Substitutions in a minibinder against an Alistipes zinc metallohydrolase lipoprotein

The target is the substrate import-associated zinc metallohydrolase lipoprotein from Alistipes.

Target sequence: MKTLRHIQFCLFALLAGAAFTACNEEDPIDPNADIPGLGGEETVQTETDRWLYENYVVPFNIDVEYKWDATDMMPSIDKQLVPVDEELVIPFMQVMYDVWFSPYEQTAGLDFVKEITPKKVVLVGSPEYEFGAIKLGQAEGGRKILLLNVNGFDPSDAANVKEFLHTIEHEFAHILHQTVLFDKNYEKISAGNYLPSGWTSVSDSEARQLGFITPYAMSGKDEDFVEMISMIMVYGREWYEETVLTEAGTTGAALLQQKEQIVIDYLKNTWGIEFYDTAGEKGLVTCVQEAIAQVVADNQ

Starting binder: SDDDEDDAAKFASMKKILEKMKKELREKKKRSGGEGAEEIDNLIEAIDNFISKKSTNTRKFNFLFLQYFRLIN

Computed backbone of the complex, before any changes:
């Protein structure tokens, strides 16, 4: 959009330098209490808070919430929800930057990423079926992404990384289609087979035979569209063609391929994003797959 | 036998959360004067279907929770 935002990203390193000067270290009582440039916040900010400020707030205007009180939880949900372990916040958000933002930056450019980001990401440590979500409704009604089970994060495990990324890409694809609608003919491809309430009883194989990439895609046209995008991005084109289309059989594969073409056209025509590789140009799916592989390799 | 006990405990814990989610969805439906009622009703029924099958499928549970989160917020 504006060159000022590009300049603002380049100033990220200068802003970090300006925030930390050590001019008041002559009092030896509490040498860490006086972090220069932060003023009267000597003891309340953590390294995690500074890292998130520099890497998410400044460049993208994204608030990452990882500190919360049980009294802020939904009253009817178990108040024993577990906060994310603070030592996991930086590693987790670095991996998510590498596998989520970097592929979009490569294929769509930095201005796209800055314009289409959520306003808040909430990290919940709860690993298991005993806990729900944090209530976030007191903040303004911005785009929010909730990530559960972050205390179970394991970047050495490709399946673990893919599960977190799928949640993020699914919600991010909602932001895309809520900004610019996809082709209204999309929902006609599987008309009559959507199951808003019954999708929980459908297997992956059954869904694919009806032209849905997952059972959840059957819950509605918007979920269908975002599951097509997110599942192919996260699990890859080879998986989609060799596993999903094979399970779908001839009829299901034909339906999925019509949906796939709408996804390709939507990303290209609306956002200038090549979903798959073209001559001389790497596509979004390849960028995501390479990013996941690199993260897993780096964390062995 | 240990697998059966683990599944039963997992289902009981999921059911407890899902029942609380349904309660909140009903309260939301009342507060909104019918706005979004169809989406709320569909989610409540999807939750009921999950419970009646005694499912422990984590991916399906997570999507139910995310739909709930979206509707409450």
């Amino acid at each position: 959009m504006k060159t000022l935002r590009h300049i603002q990203f380049c100033l990220f390193a200068l802003l970090a330098g300006a925030a930390f000067t050590a001019c008041n270290e002559e009092d030896p009582i509490d040498p860490n209490a006086d972090i220069p440039g932060l003023g009267g916040e000597e003891t309340v900010q953590t390294e995690t808070d500074r890292w998130l400020y520099e890497n998410y707030v400044v460049p993208f205007n994204i608030d990452v919430e990882y500190k919360w009180d049980a009294t802020d939880m939904m009253p009817s949900i178990d108040k024993q929800l577990v906060p994310v372990d603070e030592e996991l916040v930086i590693p987790f958000m670095q991996v998510m930057y590498d596998v989520w933002f970097s592929p979009y930056e490569q294929t769509a450019g930095l201005d796209f990423v800055k314009e289409i980001t959520p306003k808040k990401v909430v990290l919940v440590g709860s690993p298991e079926y005993e806990f729900g979500a944090i209530k976030l409704g007191q903040a303004e009604g911005g785009r929010k992404i909730l990530l559960l089970n972050v205390n179970g994060f394991d970047p050495s495990d490709a399946a673990n990384v893919k599960e977190f990324l799928h949640t993020i890409e699914h919600e991010f694809a909602h932001i895309l289609h809520q900004t610019v609608l996809f082709d209204k003919n999309y929902e006609k491809i599987s008309a009559g087979n959507y199951l808003p309430s019954g999708w929980t009883s459908v297997s992956d194989s059954e869904a694919r035979q009806l032209g849905f990439i997952t059972p959840y895609a059957m819950s509605g046209k918007d979920e269908d569209f975002v599951e097509m995008i997110s599942m192919i991005m996260v699990y890859g084109r080879e998986w989609y063609e060799e596993t999903v289309l094979t399970e779908a059989g001839t009829t299901g594969a034909a339906l999925l391929q019509q949906k796939e073409q709408i996804v390709i056209d939507y990303l290209k025509n609306t956002w200038g994003i090549e979903f798959y590789d073209t001559a001389g140009e790497k596509g979004l799916v390849t960028c995501v797959q390479e990013a996941i592989a690199q993260v897993v390799a780096d964390n062995q | 036998s240990d697998d059966d006990e683990d599944d039963a405990a997992k289902f009981a814990s999921m059911k407890k959360i899902l029942e609380k989610m349904k309660k909140e969805l009903r309260e939301k439906k009342k507060r909104s004067g019918g706005e979004g009622a169809e989406e709320i009703d569909n989610l409540i029924e999807a939750i009921d279907n999950f419970i009646s099958k005694k499912s422990t499928n984590t991916r399906k549970f997570n999507f139910l929770f995310l739909q709930y989160f979206r509707l409450i917020n």

All structures and outcomes here are computed from models of the binding interface, not measured.

1. K20M replaces a helix 1 lysine that rests against target Ser76 and Ile77. The substitution is predicted to be harmless but no help, and the starting design remains the incumbent. Met20 meets target Ala133 instead, apparently an even trade.

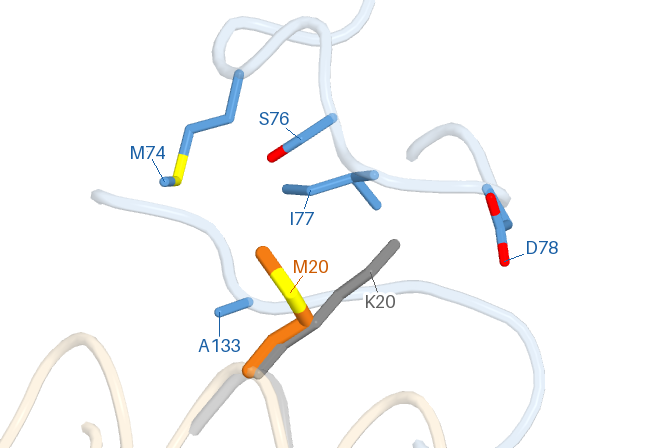
K20M with target Ser76, Ile77 and Ala133, the old side chain in gray, the new in orange and target residues in blue. These views use one predicted model apiece and draw its polar contacts as dashes; the description keeps to bonds found in a majority of the models.

2. N49M, F50V and L64K alter an asparagine hydrogen-bonded to the target's Ser197 backbone, a phenylalanine against Thr200, and a leucine against Trp199 and Thr200. Computed binding goes down sharply. The binder cannot be placed reliably, so there are no new contacts to read. A charge beside the tryptophan is one plausible cause.

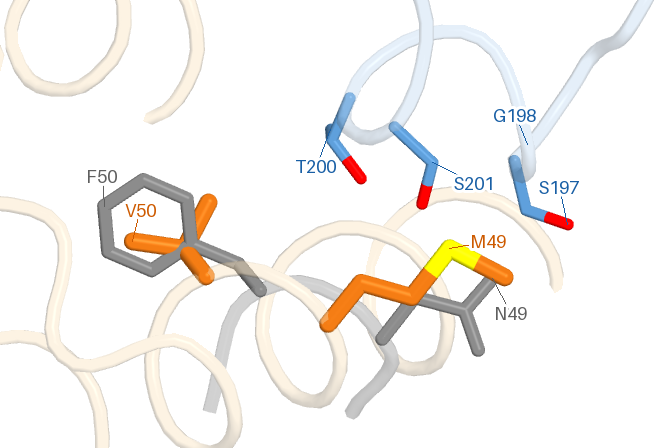
N49M and F50V with target Ser197, Thr200 and Ser201.

3. A46Q enlarges a helix 2 alanine lying against target Ser197, and R59W replaces a helix 3 arginine that grazes target Glu163, His166 and Met231. By the model, this variant is far less likely to bind. No dependable binding arrangement emerges. Glutamine may not fit the alanine's space, though the bulky tryptophan could also be responsible.

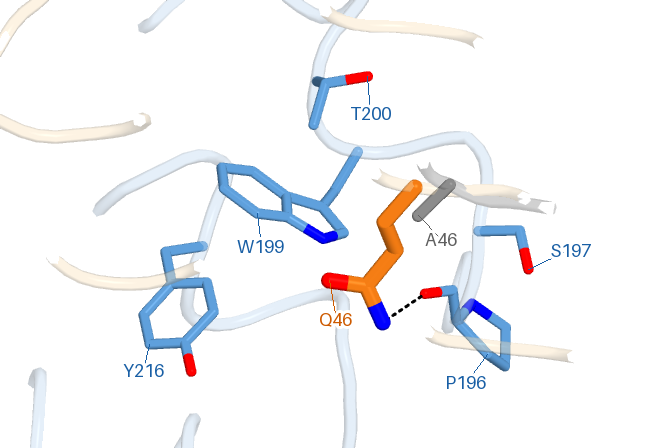
A46Q with target Pro196, Ser197 and Trp199.

4. A9L, K16L and N42S change an alanine with no stable contact, a lysine brushing target Asp78, and an asparagine against target Pro196. The modelled interface deteriorates. Neither leucine engages the target, while Ser42 keeps Pro196 and adds a backbone hydrogen bond to target Ser197. These contacts do not explain the decline.

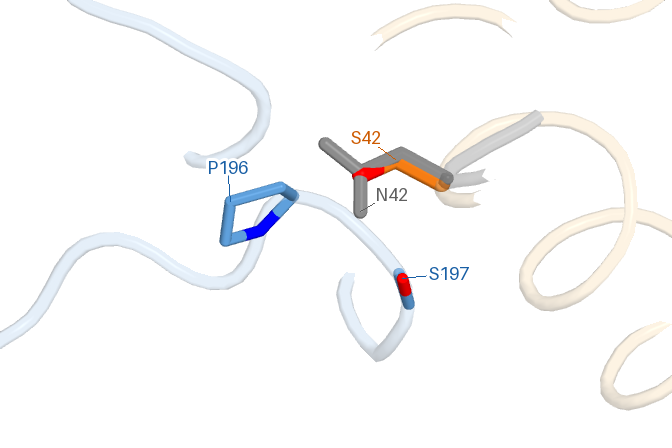
N42S with target Pro196 and Ser197.

5. L66M and F69I lie in helix 3, where the leucine skims target Leu146, Thr167 and Glu171 and the phenylalanine leans on target Leu136 and Leu146. Computed binding goes up, and both substitutions are kept. Met66 lightly meets target His170 and Glu171, Ile69 has no consistent partner, and binder Arg59 gains a salt bridge to target Glu163. Removing the ring may let the helix settle better, but neither change is tested alone.

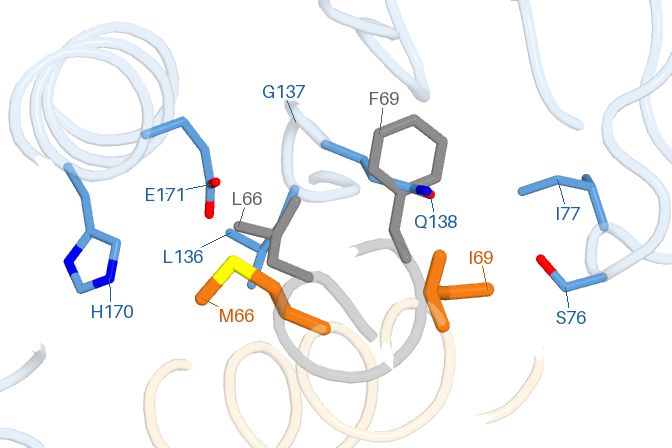
L66M and F69I with target Leu136, His170 and Glu171.

6. K60E reverses the charge of a lysine that lies along target Trp199, Thr200 and Pro215 and hydrogen-bonds to the Thr200 and Val202 backbone. F63V removes a ring nestled among target His166, His170, Trp199, Tyr216 and Glu227. The pair is predicted to be very harmful. The binder shifts, with Glu60 retaining only Trp199 and Val63 only Trp199 and Tyr216. Both probably matter: glutamate cannot donate hydrogen bonds to backbone carbonyls, and valine has little reach.

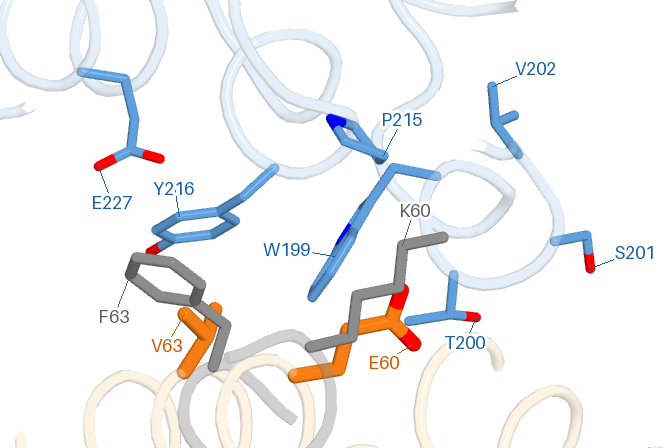
K60E and F63V with target Trp199, Thr200, Val202 and Tyr216.

7. N42R, K60Y, F63I and Q67M change the same lysine and ring, plus the residues touching target Pro196 and Tyr216. The modelled interface deteriorates badly. Tyr60 preserves the lysine's packing without its hydrogen bonds, Ile63 misses both target histidines and Glu227, and Met67 makes only faint contact. Those losses likely outweigh a new bond from the Arg42 backbone to target Ser197.

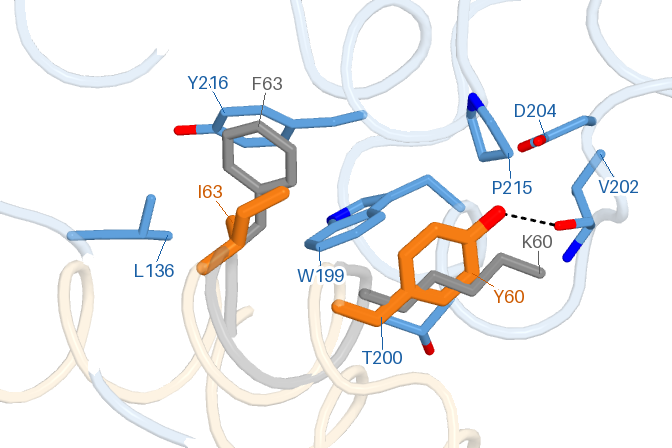
K60Y and F63I with target Trp199, Thr200, Pro215 and Tyr216.

8. F65Q replaces a helix 3 phenylalanine that now only grazes target Leu148. The variant is more likely to bind, by the model, and becomes the incumbent. Gln65 hydrogen-bonds to target Glu130, suggesting that a polar donor suits this spot better than an underused hydrophobic ring.

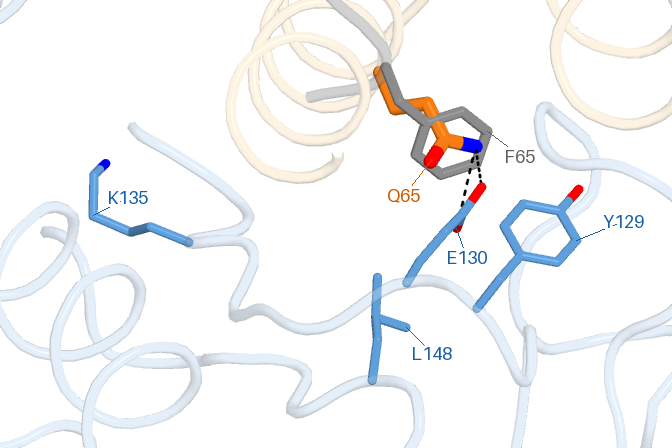
F65Q with target Glu130 and Leu148.

9. N42G removes the side chain against target Pro196, and R59E reverses a charge in light contact with target His166 and Met231. Computed binding falls steeply. The binder moves, Gly42 trades Pro196 for a backbone bond to target Ser197, and contacts with target Glu171 and Ser76 disappear. Glu59, still brushing His166, may be repelled by nearby target acids, or glycine may loosen helix 2.

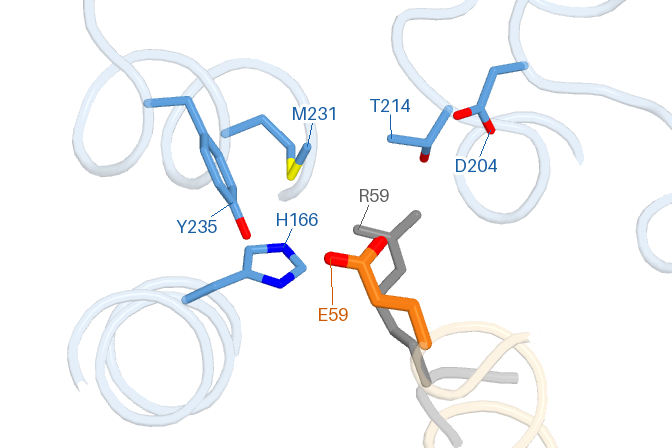
R59E with target His166, Asp204 and Met231.

10. K20E, F63H and Y68F alter a lysine skimming target Asp78, the ring beside the target histidines, and a tyrosine hydrogen-bonded to the target's Ser76 backbone. Together they are predicted to be very harmful. Glu20 and Phe68 find no lasting partners, and His63 holds only target Trp199 and Tyr216. Any of these losses could contribute.

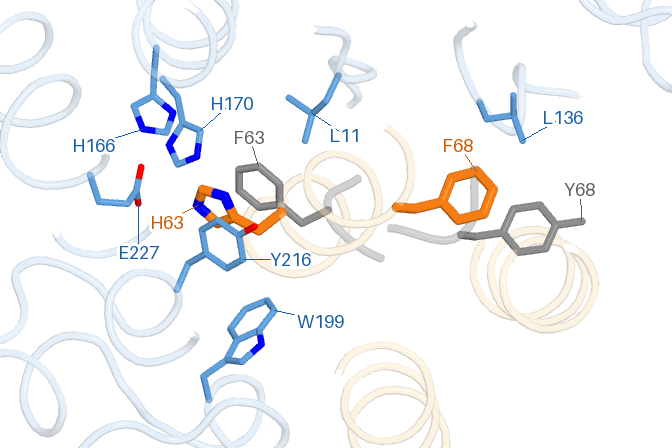
F63H and Y68F with target His166, His170, Trp199 and Tyr216.

11. F63H alone replaces the ring touching target His166, His170, Trp199, Tyr216 and Glu227. Computed binding again drops sharply. His63 loses both histidines and Glu227, and binder Asn73 loses its bond to target Ser76. In this background the single substitution is enough to do the damage, probably by leaving the pocket partly unfilled.

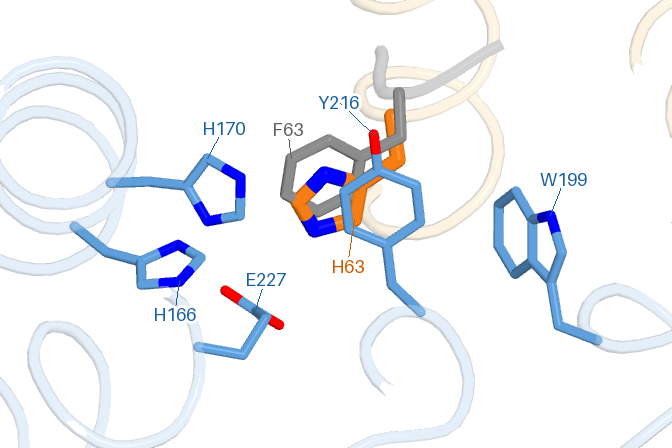
F63H with target His166, His170, Trp199, Tyr216 and Glu227.

12. N49I, K53L and L64M change the asparagine bonded to the target's Ser197 backbone, a lysine against Ser201, and the leucine on Trp199 and Thr200. The modelled interface improves, and all three carry forward. Ile49 and Leu53 both sit against target Ser201, Met64 keeps the leucine's partners, and binder Asn42 gains hydrogen bonds to Ser197. Nonpolar side chains may seat helix 2 better here, though the credit cannot be divided.

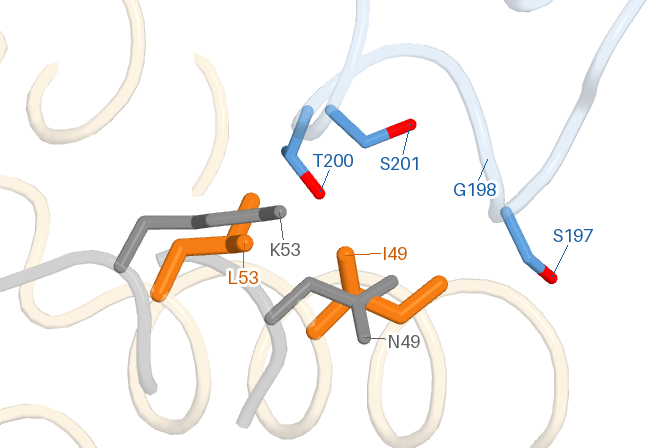
N49I and K53L with target Ser197, Thr200 and Ser201.

13. A9P, I17M, Y68N and I69F replace a noncontacting alanine, an isoleucine on target Asp78 and Tyr129, a tyrosine grazing target Ile77, and an isoleucine now on target Met74 and Leu136. This variant is far less likely to bind, by the model. Its position on the target is too uncertain to assign contacts. Proline may disrupt helix 1, and the restored ring may crowd helix 3.

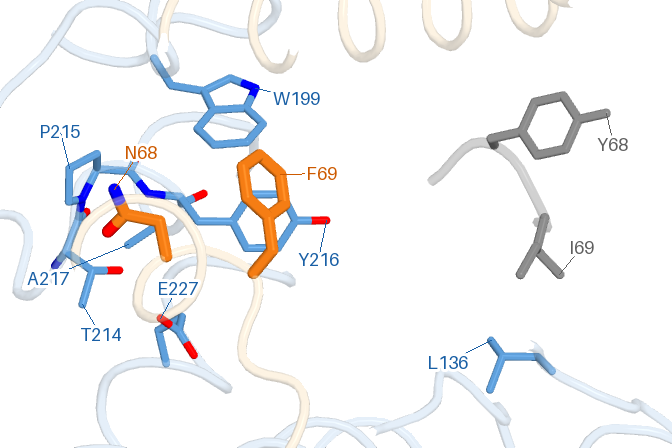
Y68N and I69F, overlaid on the incumbent's pose, with target Leu136, Trp199 and Tyr216.

14. S13K, E24M, N62M and F63H change a serine on target Phe131, a glutamate without a stable partner, an asparagine on target Ile134, and the ring among target His166, His170, Tyr216 and Glu227. Computed binding goes up, making this the incumbent. His63 now touches His166, Trp199, Tyr216 and Glu227 and hydrogen-bonds to that glutamate. Lys13 and Met62 make only glancing contacts, and Met24 has no steady one. The changed surroundings may let histidine sit as it could not in variant 11, but the gain cannot be assigned to it alone.

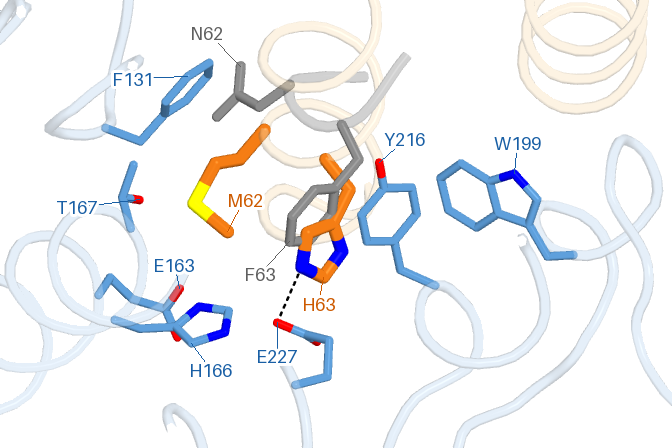
N62M and F63H with target His166, Thr167, Tyr216 and Glu227.

15. M62H, Q67A and Y68F replace a methionine brushing target Glu163, His166 and Thr167, a glutamine on target Tyr216, and a tyrosine grazing target Ser76. Computed binding is essentially unchanged, so the incumbent stays. His62 meets target Phe131 and Thr167 and bonds to the Phe131 backbone, Ala67 still reaches Tyr216, and Phe68 disengages. Lost contacts with target Asp78 and Glu171 may offset the gains.

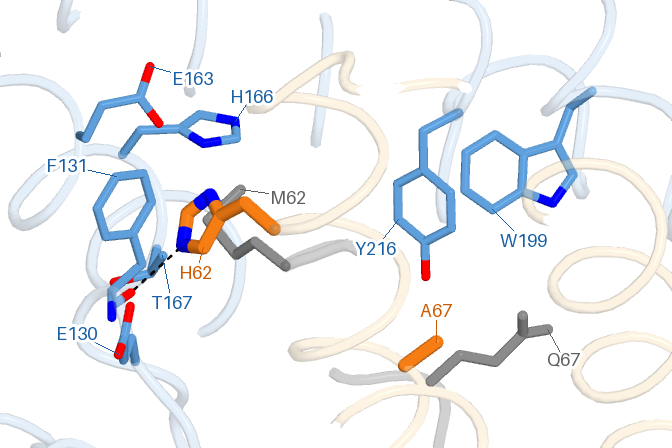
M62H and Q67A with target Phe131, Thr167 and Tyr216.

16. K60L, M62Y and I69L alter the lysine bonded to the target's Thr200 and Val202 backbone, the same lightly engaged methionine, and an isoleucine now on target Ile134. The set is predicted to be harmful. Tyr62 bonds to target Thr167 and Leu69 moves to target Leu136, but Leu60 keeps only the lysine's packing, and binder His63 slips from target His166 and Glu227. The weaker hold at positions 60 and 63 is the likely cost.

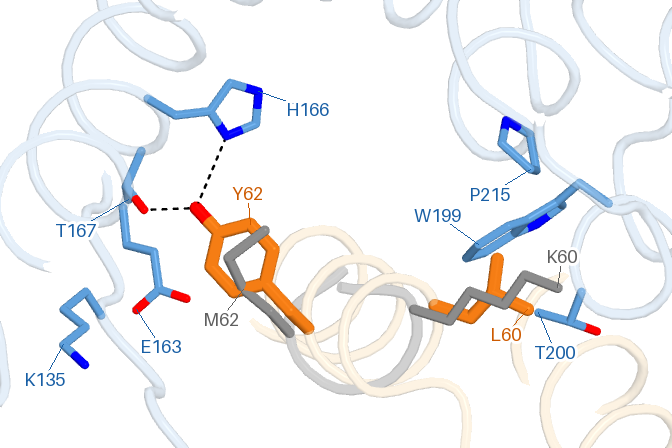
K60L and M62Y with target Thr167, Trp199, Thr200 and Pro215.

17. K20E, T58D and R59S replace a lysine salt-bridged to target Asp78, a noncontacting threonine, and an arginine that bonds to target Tyr235 but lies near target Arg208. The substitutions are predicted to be harmless, with no gain, and are not kept. None of the new residues holds a contact. Relief of repulsion between the arginines may balance the lost bonds.

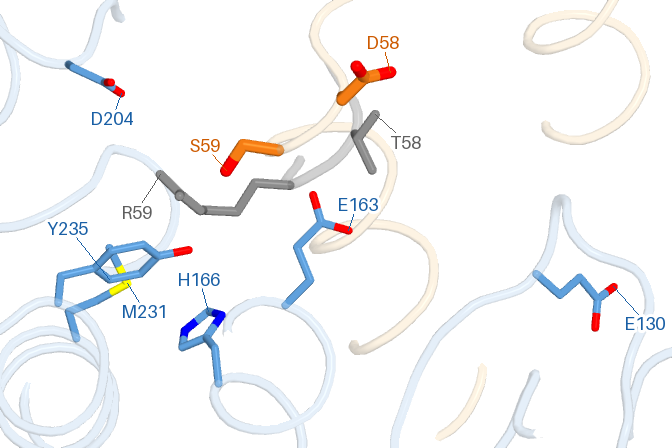
T58D and R59S with target Glu163, Asp204 and Tyr235.

The best design is variant 14, which is far more likely to bind than the start, by the model, and has a confidently predicted interface. It carries S13K, E24M, N49I, K53L, N62M, F63H, L64M, F65Q, L66M and F69I.

Final binder: SDDDEDDAAKFAKMKKILEKMKKMLREKKKRSGGEGAEEIDNLIEAIDIFISLKSTNTRKFMHMQMQYIRLIN

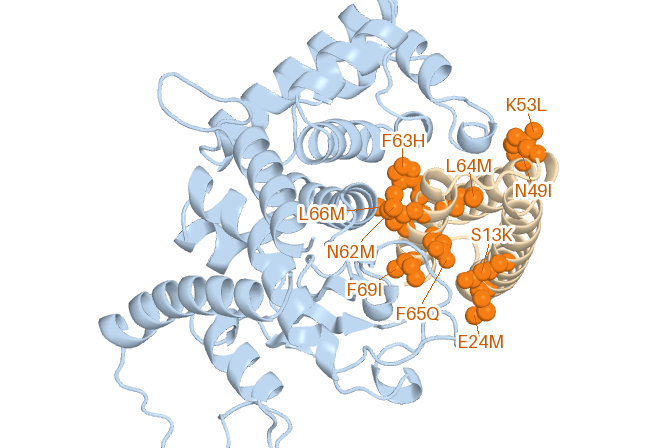
The final complex, with the target in pale blue, the binder in pale orange and side chains that differ from the start as orange spheres.

The predictions favor an interface carried by binder helix 3. Position 60 appears to need lysine, which both lies along target Trp199 and bonds to the Thr200 and Val202 backbone; every variant replacing it fares worse, though each has other changes. Position 63 favors a ring reaching target His166 and Glu227 as well as Tyr216: phenylalanine, or histidine where its surroundings allow that reach. Glutamine is preferred to phenylalanine at 65. Binder Arg70 forms salt bridges with target Glu171 and Glu223 in both the starting and final models, but is never varied.

With less certainty, because the substitutions come in groups, the models favor methionine at binder positions 64 and 66, isoleucine at 69, aliphatic residues at 49 and 53, and keeping Asn42 and the small Ala46 against target Pro196 and Ser197. They argue against valine or isoleucine at 63, and cast suspicion on lysine at 64, glutamate or tryptophan at 59, and proline or glycine within the helices.